# Minibinder side chains on a PrcB family protein

The surface covered by this binder was a set of β-strands with exposed backbone edges, a patch of aromatic and aliphatic side chains, and the loops around them. It belonged to a protease complex subunit PrcB family protein from Thermaceae.

Target sequence: PRRKPGPNPPAFLTWPPAPSVDFRTRSVAAFFWGLKPTGGYGLEVVGITYAGGTARVILNLQSPRPGAIVTQALTSPYVILELERVSRVVFTEPSGRVLAEARE

Starting binder, 83 residues: QPVKIRQGPGTEKETEEMMVNLLMLLLDAPKASTSGFSKKERKIFKEALAEAKKFREEGKISPKLEKLLKEMQKVPGPFFFFN

Predicted complex (target, then binder):
């Protein structure tokens, strides 16, 4: 029979799940830059350093220049990282400016 | 060595898919940090995880979960998950 009871799953159910993470030895952290009015905004992870149980994730934040041709749609630039196990994560710009942080 | 699980410009649909996938991944996490969240944001996060568990078990995204996902993308983060 072709009839299928149950819900009509959203599009993300056709998308492969992320690999499993072993939280005994790894941590996961994510940074969301915030809702943007257009395309053209981006994040680039330029480096990660580990010291004293802290992971410092260095992000380069890019905005469109005035007058740039960009998609007229809302966006929310993001990154999700699997890290070595840490007790604290700090997202910074290369200058050292702190964007966000969290700890156990 | 760090491994990039996902990144992107975060179109509206991509962000919703990513948020659900993040919640599915983190349902297996032993602990999640709320140290950077306000009391309201902690409640939103907790409710979203509970609804994501129902979604994983039942296979249907509820209207409540859809609403919570839009609220979660406004949470400034960072999201931090650990043992």

The binder's first strand paired with the target's Tyr78 and Ile80, and its second with the target's Val28 and Ala30. Its first helix lay across the target's Phe32, Tyr78 and Ile80. None of these binders was made or assayed; all structures and outcomes were computed. Every mutation was in the binder, and each trial was built on and compared with the current lead, the best design up to that point.

## The two strands and their flanks

Predicted binding under glutamate 58 to proline and proline 78 to asparagine was preserved. Position 58, in the second helix, had no lasting target contact either way. On the second strand, Asn78 kept the target's Phe91 and Ala100 but exchanged Glu101 and Ala102 for Phe31, apparently an even trade. The starting design remained the current lead.

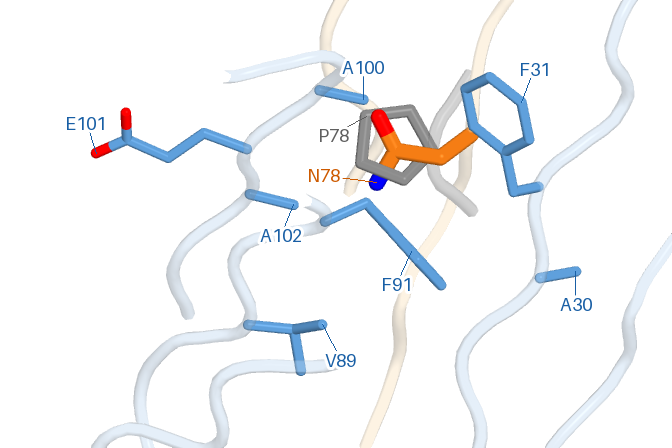
Proline 78 to asparagine near the target's Phe31, Phe91 and Ala100, with the old side chain gray, the new one orange and target residues blue. Only one of the repeated predictions is pictured each time, with dashes for its possible hydrogen bonds; a bond that most other predictions lack is treated as absent in the text.

After proline 2 to lysine and methionine 19 to leucine, the computed affinity was about the same. Position 2 only grazed the target, while Leu19 rested on the target's Phe32 as methionine had, one hydrophobic side chain standing in for another. Like all ties, this variant was set aside.

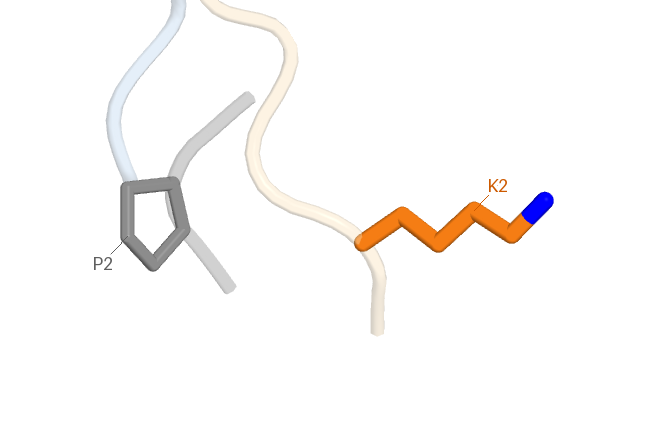
Proline 2 to lysine, with the old binder overlaid on the new pose and no target residue close enough to draw.

The predicted verdict on phenylalanine 79 to histidine was improved binding. Phe79 had paired with the backbone of the target's Ala30 and leaned on its Phe32. His79 instead lay against the target's Ala100 and hydrogen-bonded to its Glu101 backbone. The second strand seems to have slipped by one residue, perhaps because histidine's ring can form a hydrogen bond that phenylalanine's cannot. This became the current lead.

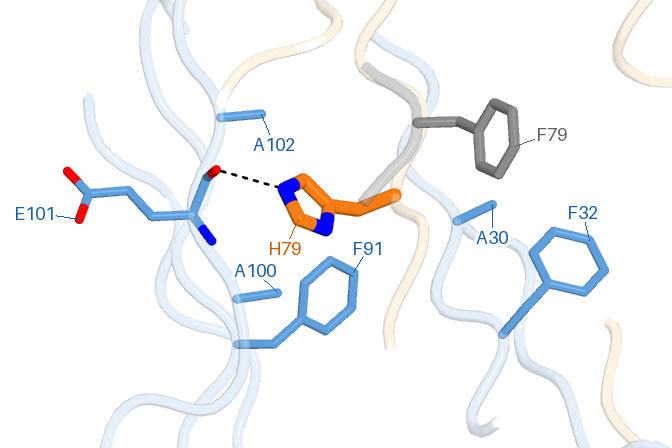
Phenylalanine 79 to histidine among the target's Ala30, Phe32, Ala100 and Glu101.

The variant with lysine 13 to leucine and glutamate 17 to leucine was judged equivalent to the current lead in modelled binding. On the first helix, Leu13 settled against the target's Phe12, and position 17 moved from that ring to the target's Trp15. Leucine suits aromatic neighbours, but the binder's Glu14 lost the same tryptophan, possibly offsetting any gain.

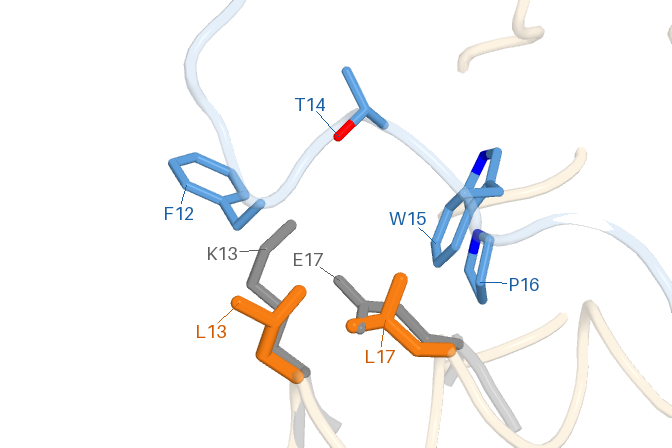
Lysine 13 to leucine and glutamate 17 to leucine beside the target's Phe12 and Trp15.

When proline 9 to lysine and histidine 79 to phenylalanine were introduced, the predicted complex was weaker. Lys9 kept the loop's backbone bond to the target's Ser76, whereas Phe79 left the target's Ala100 and Glu101 for Ala30 and Phe32. Given the earlier single mutation, the reversion was the likelier cause. His79 stayed.

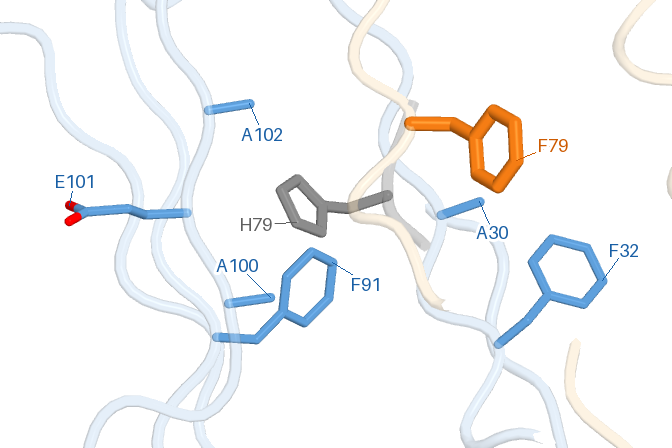
Histidine 79 to phenylalanine near the target's Ala30, Phe32, Ala100 and Glu101.

Under glycine 8 to tryptophan, computed binding was worse. Gly8, in the first strand, had formed a backbone hydrogen bond with the target's Tyr78. Tryptophan touched that tyrosine but lost the bond, suggesting that its bulk kept the strands from pairing there.

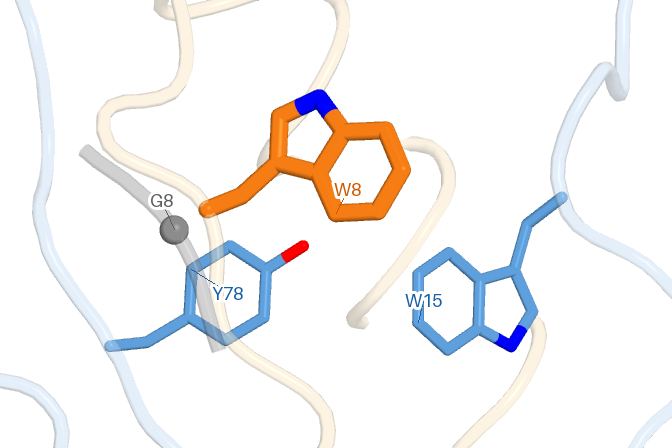
Glycine 8 to tryptophan beside the target's Trp15 and Tyr78.

Predicted binding under glycine 8 to tryptophan plus serine 35 to arginine was severely impaired. Trp8 again lost its backbone bond. Ser35, in a loop, had skimmed the target's Glu101, Ala102 and Arg103, and its replacement pressed against that arginine. Adjacent positive charges may explain the extra penalty. Neither mutation was kept.

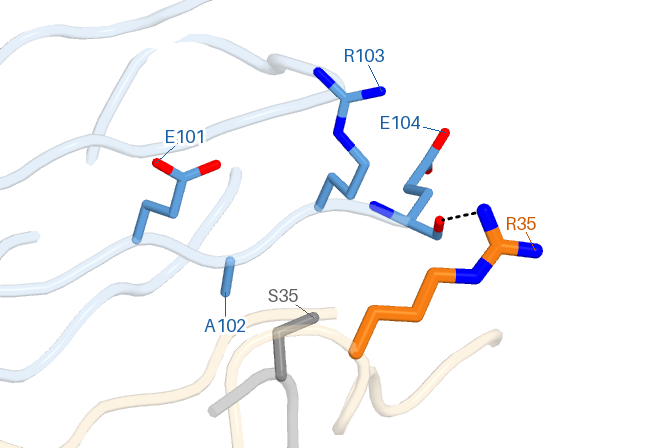
Serine 35 to arginine near the target's Glu101, Ala102, Arg103 and Glu104.

After proline 78 to phenylalanine and phenylalanine 82 to leucine, the expected affinity was much higher, and both entered the current lead. Position 78 kept its backbone bond to the target's Phe32, while Leu82 still paired with the target's Val28 and touched its Phe23. Proline lacks an amide hydrogen and fits strands poorly, so its removal may have helped. The contacts changed too little to explain so large a gain, and neither mutation was tried alone.

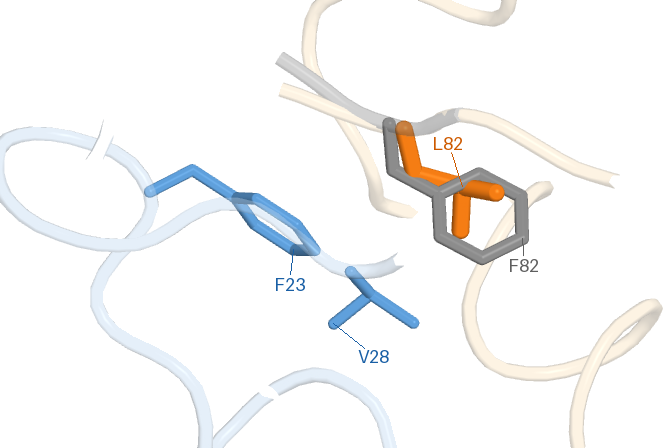
Phenylalanine 82 to leucine against the target's Phe23 and Val28.

## The helical face and the C-terminal tail

For methionine 19 to glutamine with leucine 26 to alanine, the computed verdict was improved binding, and both were carried forward. Gln19 met the target's Phe32 just as methionine had, and position 26 had no persistent target contact before or after. The contacts did not explain this gain.

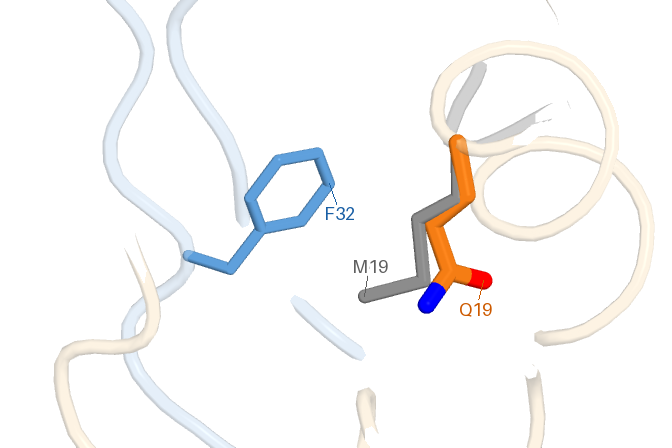
Methionine 19 to glutamine beside the target's Phe32.

Set against the current lead, the variant with glutamine 19 to methionine and leucine 25 to arginine was predicted to bind about equally. Position 19 stayed on the target's Phe32. Arg25 gave up leucine's hydrophobic contacts with the target's Val21, Phe23 and Val28 but hydrogen-bonded to its Pro19 backbone, which may have compensated.

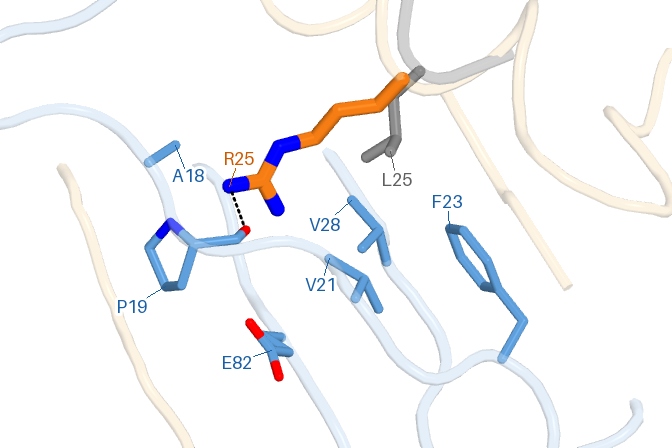
Leucine 25 to arginine near the target's Pro19, Val21, Phe23 and Val28.

When asparagine 21 to leucine and leucine 25 to methionine were introduced, the modelled complex was about as tight as before. Leu21 reached the target's Ala18 and Pro19. Met25 kept the target's Val28 but left Val21 and Phe23 for Pro19, so the hydrophobic contact seems mainly to have moved.

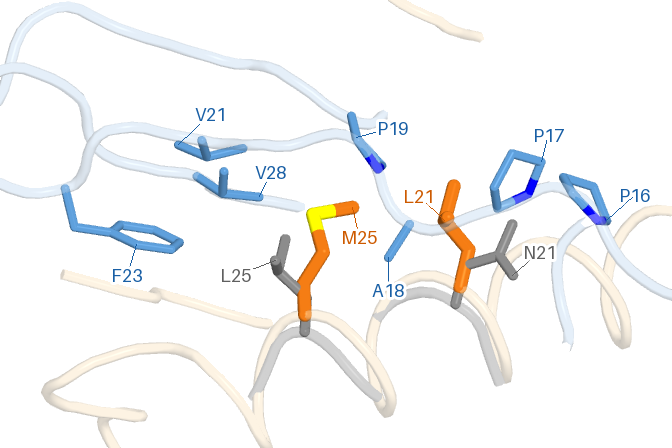
Asparagine 21 to leucine and leucine 25 to methionine near the target's Ala18, Pro19 and Val28.

Under phenylalanine 55 to leucine and leucine 82 to phenylalanine, predicted binding was essentially unaffected. Leu55, in the second helix, still touched the target's Trp15, and Phe82 retained the target's Phe23 and Val28. Both sites appeared to accept either an aromatic or an aliphatic side chain.

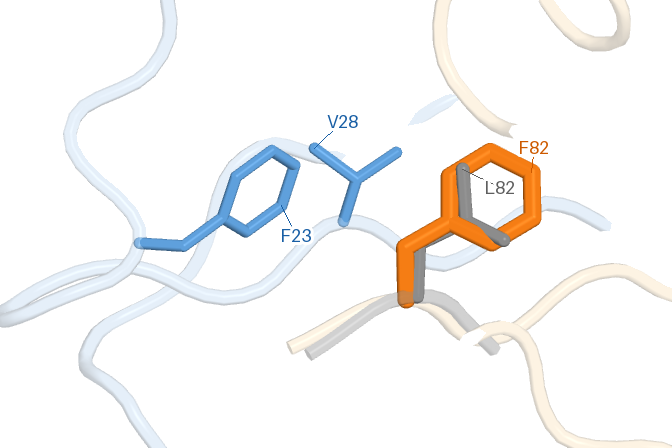
Leucine 82 to phenylalanine beside the target's Phe23 and Val28.

Computed binding under methionine 18 to glutamine and leucine 82 to phenylalanine was preserved. Glutamine, similar to methionine in length, stayed against the target's Tyr78 and Ile80, and Phe82 again kept leucine's partners. This second tie with Phe82 restored pointed indirectly to Phe78 as the source of the earlier large gain.

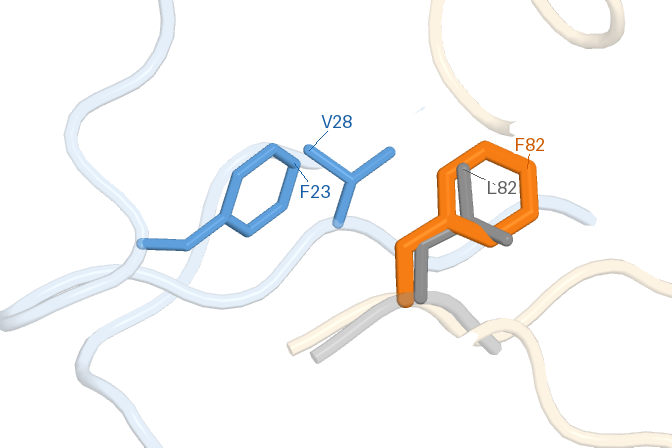
Leucine 82 to phenylalanine in this variant, with the target's Phe23 and Val28.

After glutamate 17 to serine and glutamine 73 to valine, the predicted affinity was about the same. The short Ser17 largely withdrew from the target's Phe12 and Trp15, while the binder's Asn21 picked up the target's Pro16 and Ala18. Val73, in the third helix, kept the backbone bond to the target's Leu35, which evidently did not require glutamine.

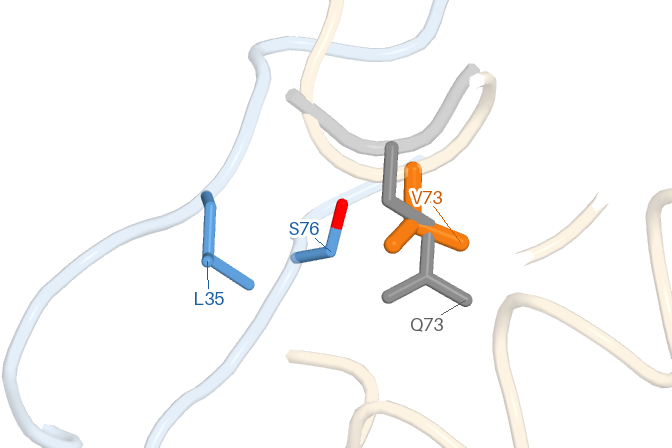
Glutamine 73 to valine near the target's Leu35 and Ser76.

The modelled verdict on valine 20 to phenylalanine with asparagine 83 to serine was steady binding. Despite its size, Phe20 only brushed the target's Trp15, where valine had rested. Ser83 lost the terminal asparagine's hydrogen bonds to the target's Ser27, Val86 and Glu104. Such bonds at a chain end may be worth little because water competes for them.

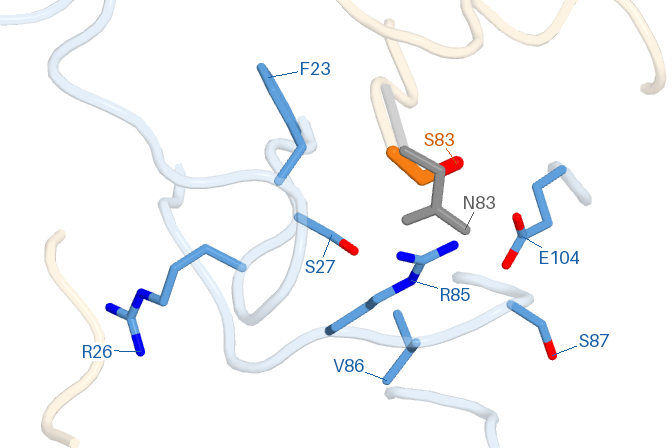
Asparagine 83 to serine among the target's Ser27, Arg85, Val86 and Glu104.

The variant with methionine 18 to tyrosine and valine 20 to tyrosine was judged level with the current lead in computed binding. Tyr18 covered the target's Tyr78 and Ile80, as methionine and glutamine had, while Tyr20 found no stable partner. Extra aromatic bulk apparently added nothing here.

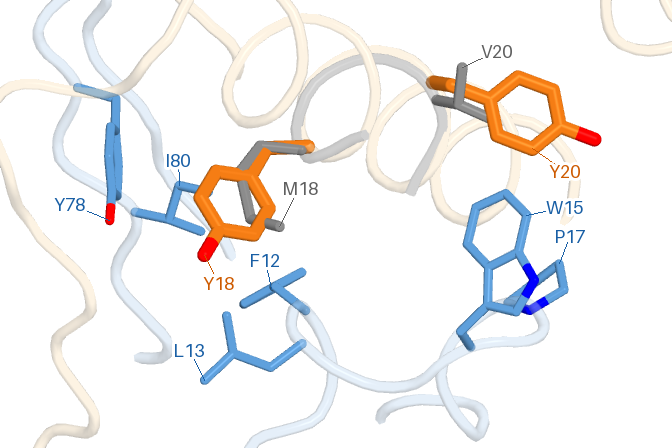
Methionine 18 to tyrosine and valine 20 to tyrosine near the target's Trp15, Tyr78 and Ile80.

## The N-terminal strand and adjoining helix

When lysine 4 to valine and glycine 77 to methionine were introduced, the predicted complex was weaker. Lys4 had held the target's Glu82 through a salt bridge and a backbone bond. Val4 touched the target's Leu81 instead, and the backbone bond passed to the binder's Val3. Met77 kept glycine's pairing with the target's Phe32. The lost charge pair and shifted strand were plausible causes, though neither mutation was isolated.

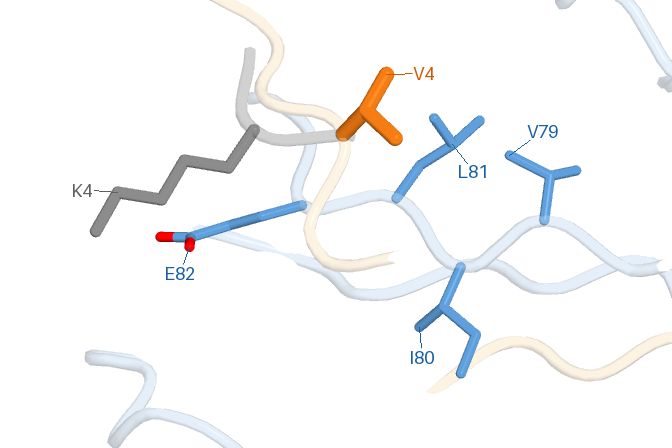
Lysine 4 to valine beside the target's Leu81 and Glu82.

Under glutamine 7 to leucine and threonine 11 to phenylalanine, expected binding was essentially unaffected. Leu7 stayed on the target's Val79, and Phe11 reached from its loop to the target's Thr71, Ala73 and Thr75. The binder's Thr15 lost its hydrogen bond to the target's Ser76, perhaps cancelling the added contact.

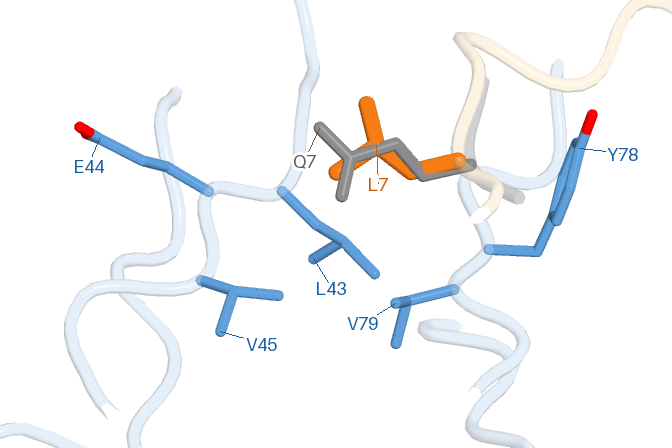
Glutamine 7 to leucine near the target's Leu43, Val45 and Val79.

Predicted binding under glutamine 1 to methionine and leucine 22 to glutamine was preserved. Met1 gained a backbone hydrogen bond with the target's Arg26. Gln22 kept the target's Ala30 and Ile80 but lost Phe32, a ring that the binder's Met18 then touched, possibly filling in.

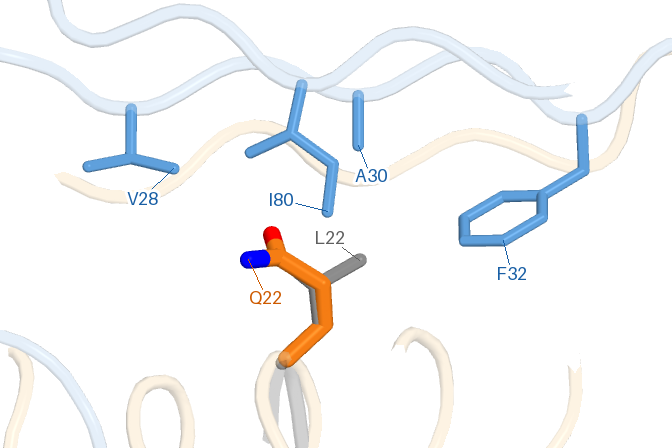
Leucine 22 to glutamine among the target's Ala30, Phe32 and Ile80.

## What this surface wants from a binder

The best design overall carried Gln19, Ala26, Phe78, His79 and Leu82. It was predicted to bind far better than the start, with a confidently modelled interface.

Final sequence: QPVKIRQGPGTEKETEEMQVNLLMLALDAPKASTSGFSKKERKIFKEALAEAKKFREEGKISPKLEKLLKEMQKVPGFHFFLN

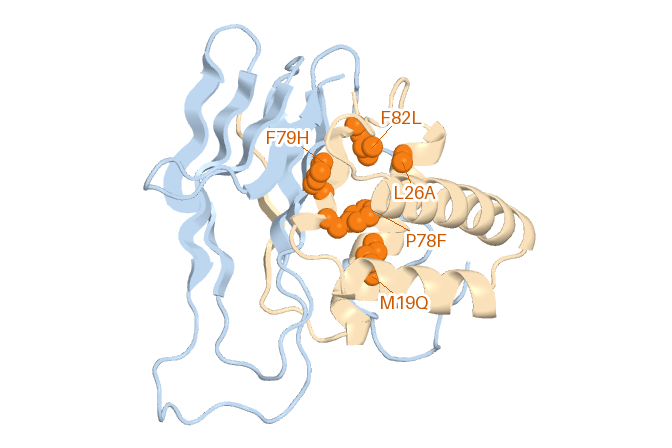
The final complex, with the target pale blue, the binder pale orange and side chains that differ from the start as orange spheres.

The predictions favored backbone pairing along both target edges. On the first strand, that meant keeping the binder's small Gly8 opposite the target's Tyr78, and its positive Lys4 opposite the target's Glu82. On the second, they favored histidine at 79 beside the target's Ala100, and probably phenylalanine over proline at 78. In that arrangement the binder's Phe80 covered the target's Ala30 and Phe32, its Phe81 met the target's Val89 and Ala102, and either leucine or phenylalanine served at 82.

The first helix was more forgiving, accepting hydrophobic or long polar side chains at 18, 19, 22 and 25, while Gln19 and Ala26 were favored as a pair for unclear reasons. The predictions argued against tryptophan at binder position 8, especially with arginine at 35, against phenylalanine at 79, and against combining Val4 with Met77. Extra hydrophobic contact around the rim brought no clear predicted gain.